Redesigning an antibody Fv against Jeotgalibacillus thioredoxin

The starting design is an antibody Fv that sits against a largely helical face of thioredoxin from Jeotgalibacillus. All structures and binding effects described here are computed, not measured.

Target: MVQITANQFYDQMKLMDQPVVLKFSADWCSGCRQIAPVAEAVSEEYSDSVKFYEVNVDQEPELAEQFGVMSLPTFIAFKDGEETGREVAPSASEDTLKAFIKNFTK

Starting design: VH: EVQLVQSGPELKKPGASVKVSCKASGYTFTNHFMNWVRQAPGQGLEWMGWIDVSRDKPTYADDFKGRFVFSLDTSVSTAYLQISSLKAEDTAVYYCERGLRLKNWGQGTLVTVSS VL: DIQVTQSPSSLSASVGDRVTITCITSTDREAGGNWYQQKPGKVPKLLISGTSRLRPGVPSRFSGSGSGTDFTLTISSLQPEDVATYYCLQAYNGLDTFGQGTKVEIK

Folding the sequences together gives this model.
Amino acid sequence: MVQITANQFYDQMKLMDQPVVLKFSADWCSGCRQIAPVAEAVSEEYSDSVKFYEVNVDQEPELAEQFGVMSLPTFIAFKDGEETGREVAPSASEDTLKAFIKNFTK
Amino acid sequence: EVQLVQSGPELKKPGASVKVSCKASGYTFTNHFMNWVRQAPGQGLEWMGWIDVSRDKPTYADDFKGRFVFSLDTSVSTAYLQISSLKAEDTAVYYCERGLRLKNWGQGTLVTVSS
Amino acid sequence: DIQVTQSPSSLSASVGDRVTITCITSTDREAGGNWYQQKPGKVPKLLISGTSRLRPGVPSRFSGSGSGTDFTLTISSLQPEDVATYYCLQAYNGLDTFGQGTKVEIK
């Protein structure tokens, strides 16, 4: 999953391409490590229809602050430049992440 | 319906200041960015920068760092462009446009600077 | 500090002609570029987003393509109402840059 800076995120939103999912994480986050393999597998399955990026909150604190990210991992979906939904600290389950994608990127 | 309604045309002398307003409606103003774009007579579009409305944080393109200031009054859903120490070359139409999509444009404000 | 070079700066063509406008950027971008139409005395209108995504209500004779640093807008059969100036937009590192524009006229 490609790491993204705040400016790279804004560039993506300005071009109004595919739906975007941001995964907010940090190296010290154990829940992030637990979900990482599942999130990677799901992101590859949907890569043709959804762009997936990872935001390291220690490297991009302003982006985490902008979206009010208070817990990790947090997934936020965007369509047409607007937030459509988020999952805060979801279980490490493909079914949970797939449901999130289906609900918020259609 | 998203609408951006800009203030009327301005005629100014060199050295003066001008403040262009852009009143937004039809969306949640604080959840978006506001862009400013300049077009001098007979010339192309120039992106001046944008302001993050939620954080009141402007970003300026290099050519617009200095005399150009973006500001907000969120109580009336309005963005402002202020230009100080006006020069003749500041004569242009100034557009506001909503957010990251660049598809919702204000009608433009003509600022004319002449002696 | 992205530079965007749009060509040609102007063109004159007959109704029914195929028209091609090109933008070349100084840096490689993964996301595609947007294309805008500005008719005389009007505000700009977004035609194409994300390199090739045709916006709702835009005639199908308009198409976009490209990759890397090269992006193209094509009008497959020029119509009288297509007289306008066309701009590409590229975004890099939180900064936007318009191409200088291409003025399209009818012979």

Numbering runs sequentially along each chain. Binder residues are marked heavy or light, and unmarked residues are the target's. Heavy F33, heavy W50 and heavy L100 together cover Y10, M13 and K14, while the light chain follows N7, D11, K14 and L15. Around them, binder arginines pair with D11, E62, D80 and E82.

Step 1. Light N34 hydrogen-bonds to the K14 backbone and rests against L15. Is light N34F worth making?

Prediction: Probably not; binding is expected to fall. No reliable pose emerges. Phenylalanine cannot make that hydrogen bond and may be too bulky.

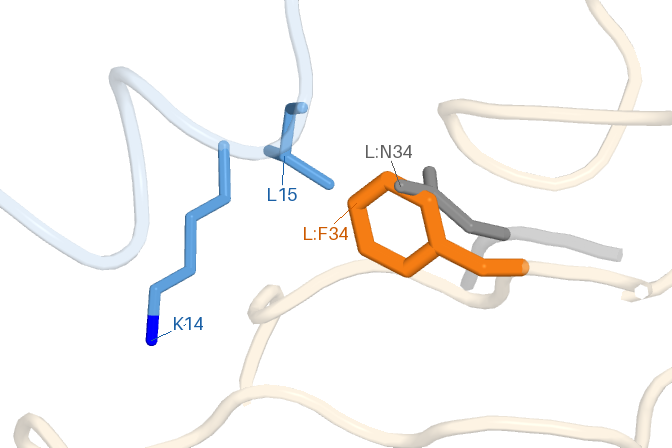
Light N34F, with the old side chain gray, the new one orange, and target K14 and L15 blue. Only one of the repeated predictions is pictured each time, with dashes for its possible hydrogen bonds; some don't hold up in repeat predictions, and the text doesn't count them.

Step 2. Light G50 shares a backbone hydrogen bond with L15. Is binding stronger or weaker with light G50I?

Prediction: Weaker. The complex is uncertain, but a branched side chain could hold the two backbones apart.

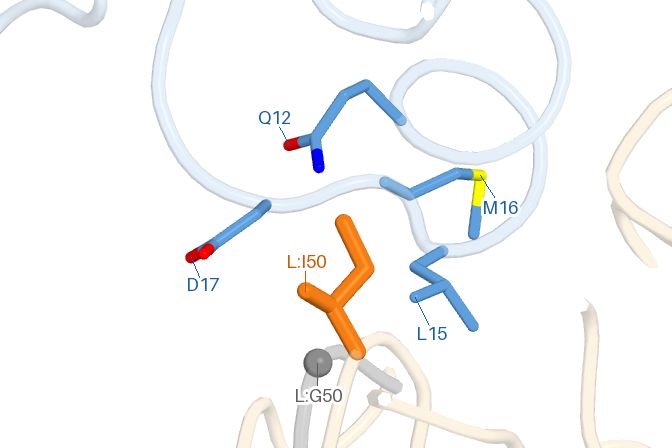
Light G50I, overlaid on the earlier pose, near Q12, L15, M16 and D17.

Step 3. Light Y92 only grazes D11. Does light Y92L bind more tightly than the running best?

Prediction: No, about as tightly, so it is not kept. Leucine also just brushes D11, and contacts gained and lost elsewhere may cancel.

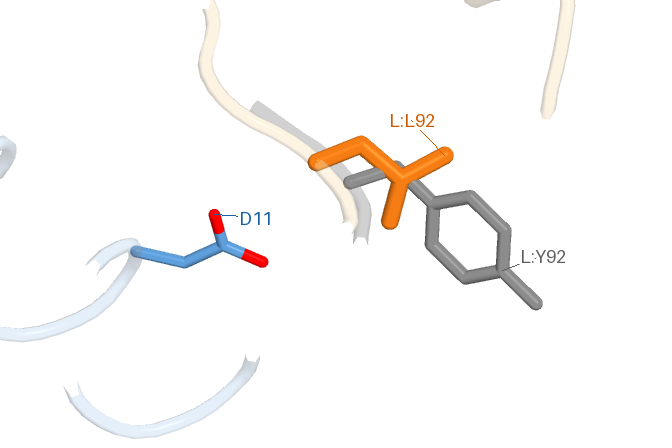
Light Y92L beside D11.

Step 4. Heavy D52 lightly touches Q66, as light G32 does L15 and light Y92 does D11; light G50 bonds to the L15 backbone. Do heavy D52H, light G32A, light G50N and light Y92N together make the binder stick better?

Prediction: No, binding worsens. With several replacements and no dependable structure, none can be singled out.

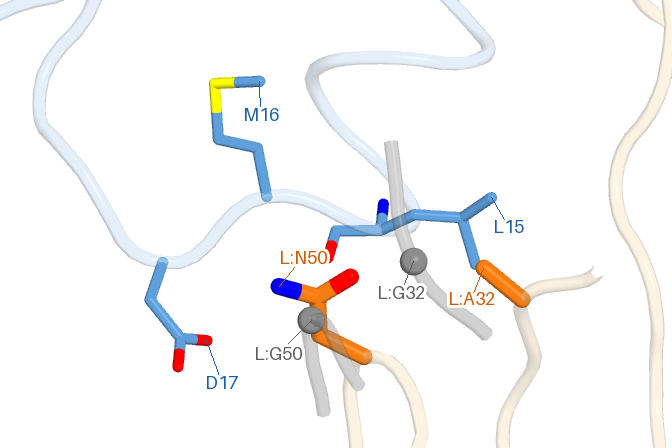
Light G50N and light G32A near L15, M16 and D17.

Step 5. Light N93 makes backbone hydrogen bonds with N7 and D11, and also bonds to N7 through its side chain. Is light N93F a gain-of-binding variant?

Prediction: No, it loses binding. Its placement is unclear, though a large nonpolar ring probably suits this polar spot poorly.

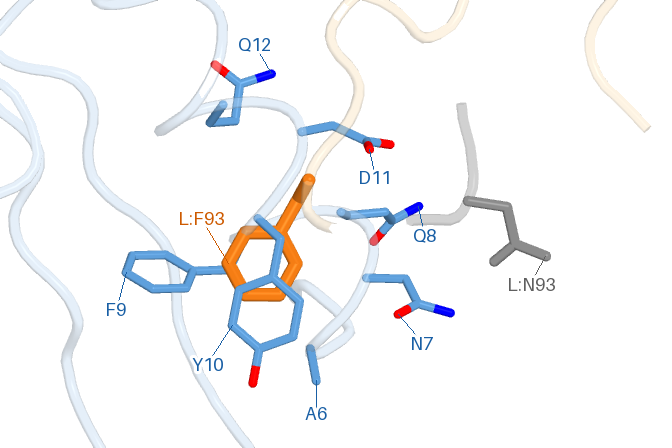
Light N93F, overlaid on the earlier pose, near N7, Y10 and D11.

Step 6. Light A91 lies against D11. Is light A91K positive, negative or null for affinity?

Prediction: Negative, most likely. The binder finds no convincing fit. Lysine could in principle pair with D11, but there may be room only for a small residue.

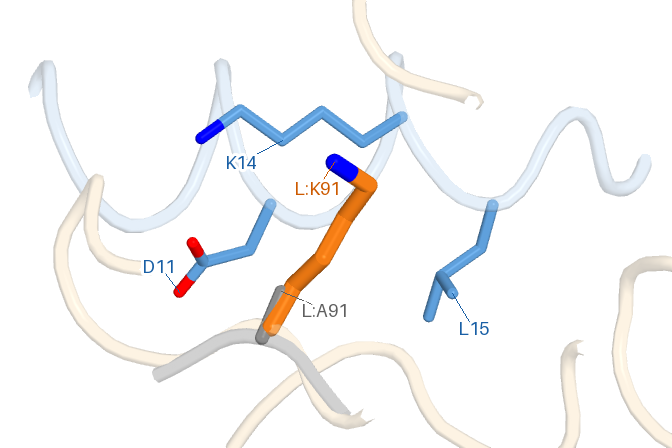
Light A91K, overlaid on the earlier pose, near D11, K14 and L15.

Step 7. Heavy F33 rests on Y10, light G33 and light S49 skim L15, and light N93 bonds to N7 and D11. Are heavy F33I, light G33K, light S49D and light N93Q worth making together?

Prediction: Probably not; binding is expected to drop. The new contacts are unresolved. Lost aromatic packing or new charges beside the nonpolar L15 could each contribute.

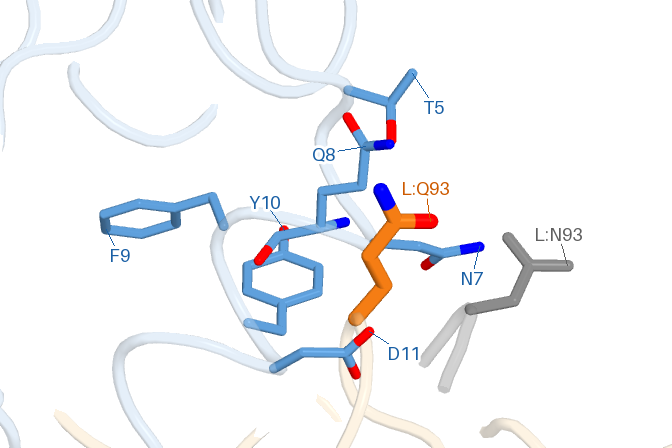
Light N93Q, overlaid on the earlier pose, near N7, Y10 and D11.

Step 8. Light S49, a framework residue, scarcely reaches L15. Is binding stronger or weaker with light S49T?

Prediction: Neither; about equal, and serine stays. Threonine brushes L15 and D17, apparently adding too little surface to matter.

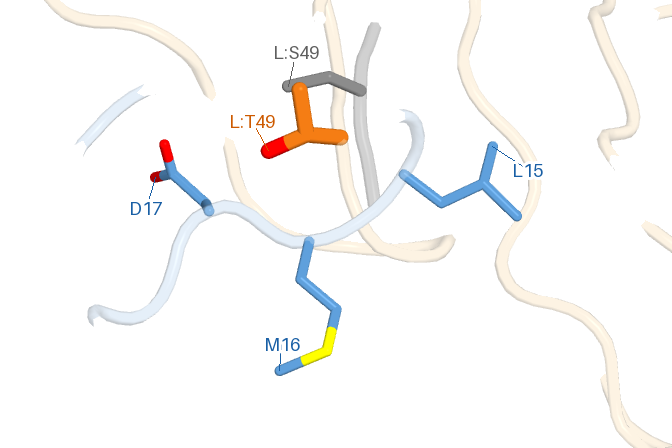
Light S49T beside L15, M16 and D17.

Step 9. The backbone of light G94 hydrogen-bonds to D11. Does light G94I bind more tightly than the running best?

Prediction: No, less tightly. The pose is doubtful. Glycine may permit a loop shape or close approach that isoleucine cannot match.

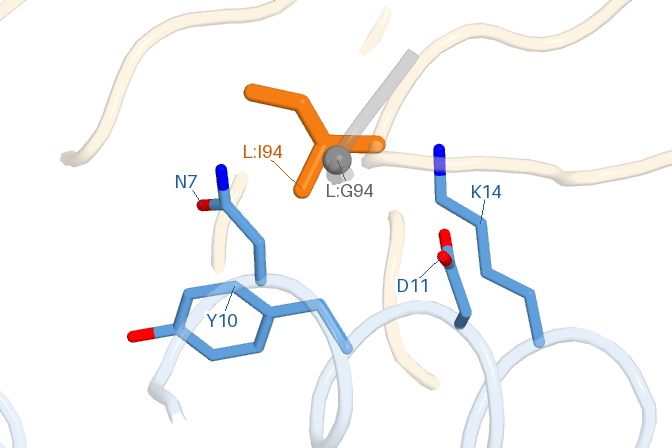
Light G94I near N7, Y10, D11 and K14.

Step 10. Light G32 makes glancing contact with L15. Does light G32D help the binder stick?

Prediction: No, it makes binding worse. No trustworthy complex results, but aspartate would plausibly be unwelcome near the nonpolar L15 and acidic D11.

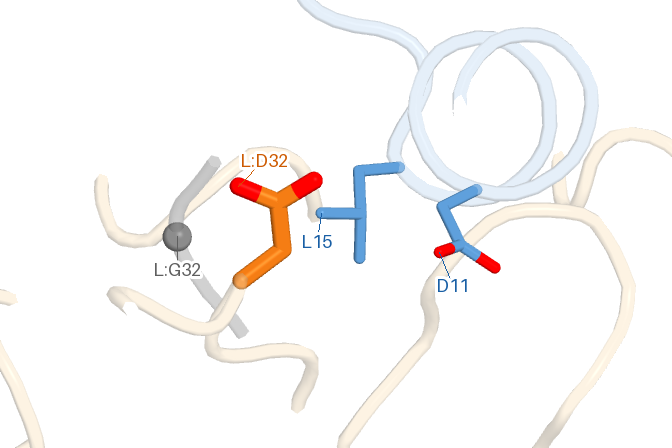
Light G32D, overlaid on the earlier pose, near D11 and L15.

Step 11. Heavy L100 nestles against M13 and K14 and shares a backbone hydrogen bond with K14. Should heavy L100Q count as a gain in binding?

Prediction: No, it is a loss. The binding geometry is uncertain. A polar amide is probably a poor partner for methionine and the hydrocarbon stem of lysine.

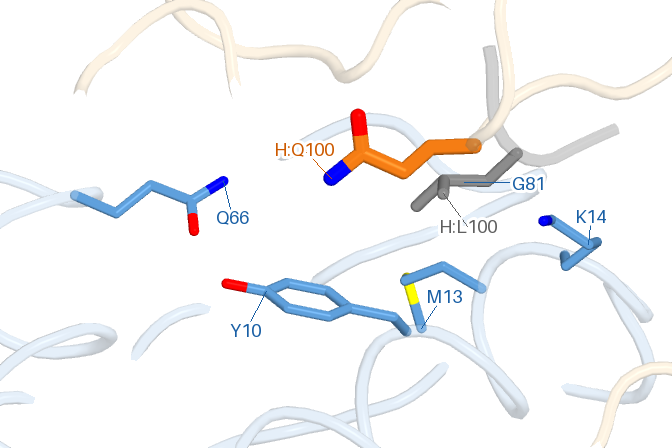
Heavy L100Q among Y10, M13, K14, Q66 and G81.

Step 12. Light G94 holds D11 through its backbone. How does light G94Y rate for affinity: positive, negative or null?

Prediction: Negative, most likely. Like isoleucine, tyrosine leaves no settled pose, suggesting that this loop needs glycine's small size or flexibility.

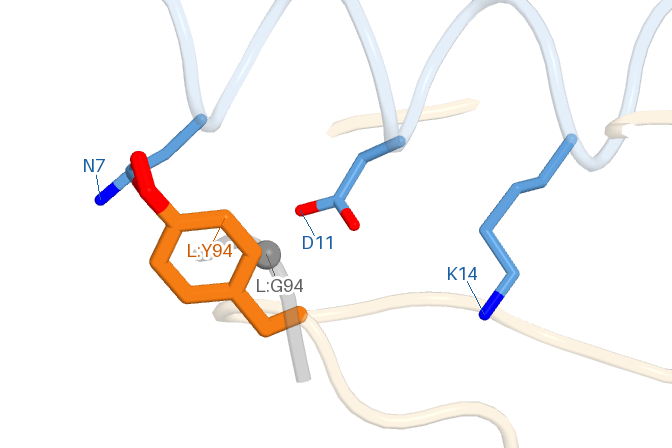
Light G94Y near N7, D11 and K14.

Step 13. Light N34 touches L15 and bonds to the K14 backbone. Is light N34K worth it?

Prediction: Probably not; weaker binding is expected. Its contacts cannot be assigned. Since lysine and phenylalanine both fare worse, the short amide seems well matched to this gap.

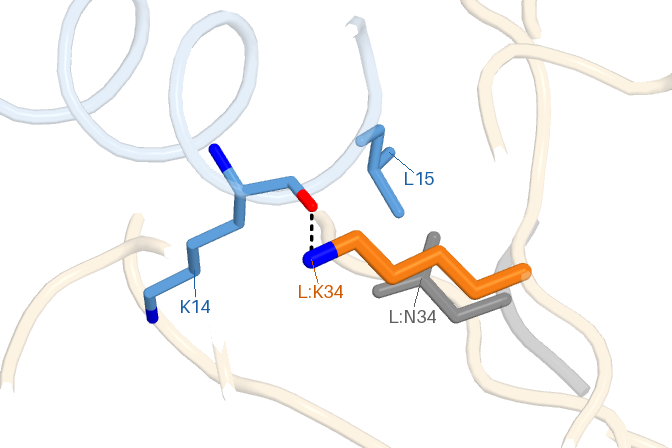
Light N34K beside K14 and L15.

Step 14. Light S49 sits at the edge of L15. Is binding stronger or weaker with light S49L?

Prediction: Stronger, and this becomes the running best. Leucine packs against L15 and D17, probably filling space that serine and threonine leave open. Elsewhere, heavy R55 gains a salt bridge to E65, and heavy R101 settles against K14.

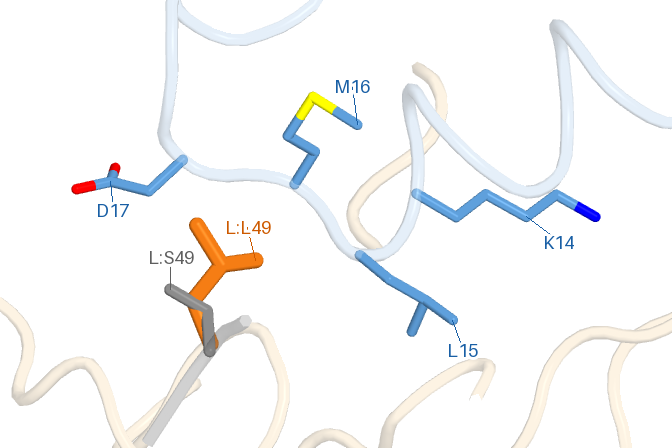
Light S49L beside K14, L15, M16 and D17.

Step 15. Heavy L100 rests on M13 and K14. Does heavy L100F bind more tightly than the running best?

Prediction: Yes, more tightly, and it is carried forward. Phenylalanine keeps those contacts and also reaches Y10 and G81. Taken with the glutamine result, this suggests a site that favors a broad nonpolar side chain.

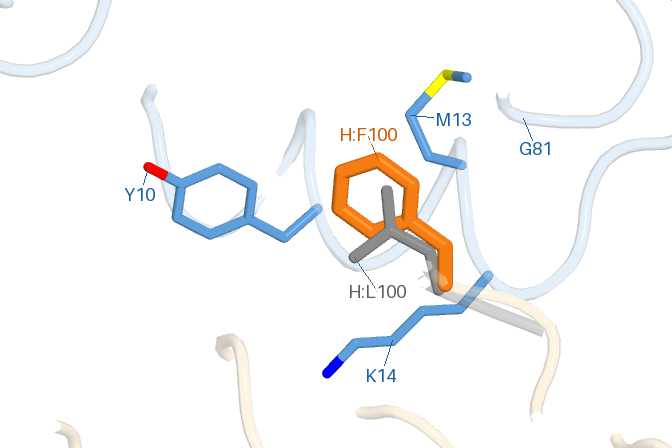
Heavy L100F among Y10, M13, K14 and G81.

Step 16. In the running best, light G50 only brushes L15. Does light G50L make the binder stick better?

Prediction: No, binding is far worse. There is no credible pose. As with isoleucine, added bulk probably blocks the approach to L15.

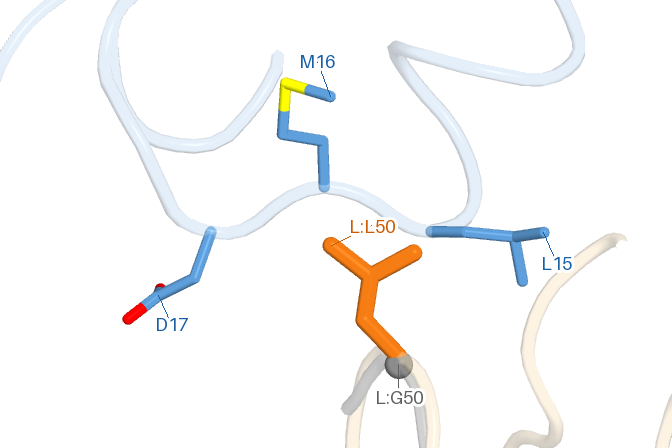
Light G50L, overlaid on the earlier pose, near L15, M16 and D17.

Step 17. Heavy D52 now lies against Q66. Is heavy D52S a gain-of-binding variant?

Prediction: Yes, by a large margin, and it joins the running best. Serine hydrogen-bonds to Q66. Heavy R55 also bonds to Q66 while giving up its E65 salt bridge, and light G50 recovers its backbone bond with L15. A small neutral hydroxyl probably fits better than a carboxylate near the acidic E62 and E65.

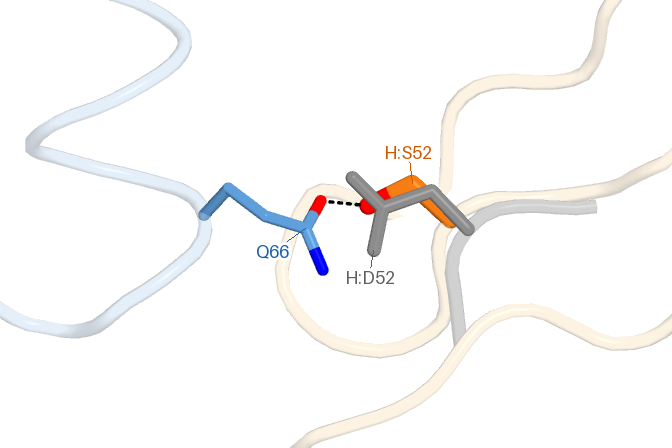
Heavy D52S beside Q66.

Step 18. Heavy N31 grazes Q66, and light Y92 grazes D11. Heavy R101 bonds to the M13 and M16 backbones and leans on K14 and D80, while light D96 forms a salt bridge with K14. Together, are heavy N31K, heavy R101I, light Y92H and light D96S positive, negative or null for affinity?

Prediction: Positive, most likely, and all are kept. Heavy I101 retains the packing without the hydrogen bonds, light S96 hydrogen-bonds to K14, light H92 still grazes D11, and heavy K31 sits near the like-charged R86. Elsewhere, heavy K103 pairs with E82 as heavy H32 loses its bond there, light R53 pairs with D80, and light L49 reaches M16. These gains may outweigh the losses, but the contacts do not show which replacement helps.

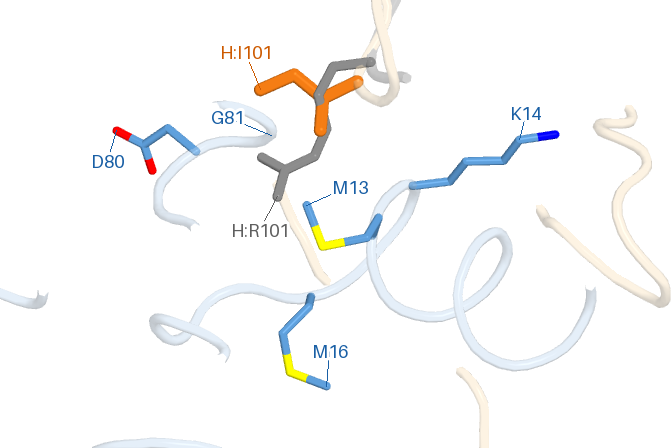
Heavy R101I near M13, K14, M16, D80 and G81.

The best design overall combines light S49L, heavy L100F and heavy D52S with the replacements of step 18. It has a confidently modelled interface and is predicted to bind far better than the start.

Final design: VH: EVQLVQSGPELKKPGASVKVSCKASGYTFTKHFMNWVRQAPGQGLEWMGWISVSRDKPTYADDFKGRFVFSLDTSVSTAYLQISSLKAEDTAVYYCERGFILKNWGQGTLVTVSS VL: DIQVTQSPSSLSASVGDRVTITCITSTDREAGGNWYQQKPGKVPKLLILGTSRLRPGVPSRFSGSGSGTDFTLTISSLQPEDVATYYCLQAHNGLSTFGQGTKVEIK

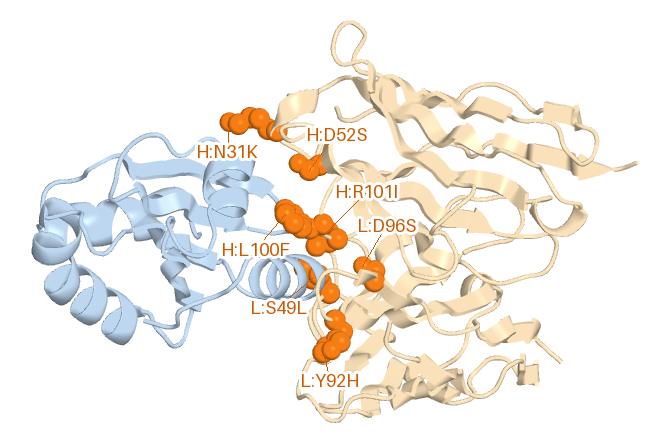
The final complex, with the target pale blue, the binder pale orange and the changed side chains as orange spheres.

What does this target want from a binder? The predictions favor nonpolar cover from Y10 to M16: an aromatic ring at heavy 100, alongside heavy F33 and heavy W50, and leucine at light 49 against L15. At Q66 they favor a small, neutral hydrogen-bonding partner, serine at heavy 52. Basic binder residues meet E62, D80 and E82 around the rim, although no step tests these pairings alone.

Where the light chain runs close to D11, K14 and L15, the predictions favor keeping glycine at light 32, 50 and 94, alanine at light 91, and asparagine at light 34 and 93. They argue against adding bulk or charge at those positions, and against a polar side chain such as glutamine at heavy 100.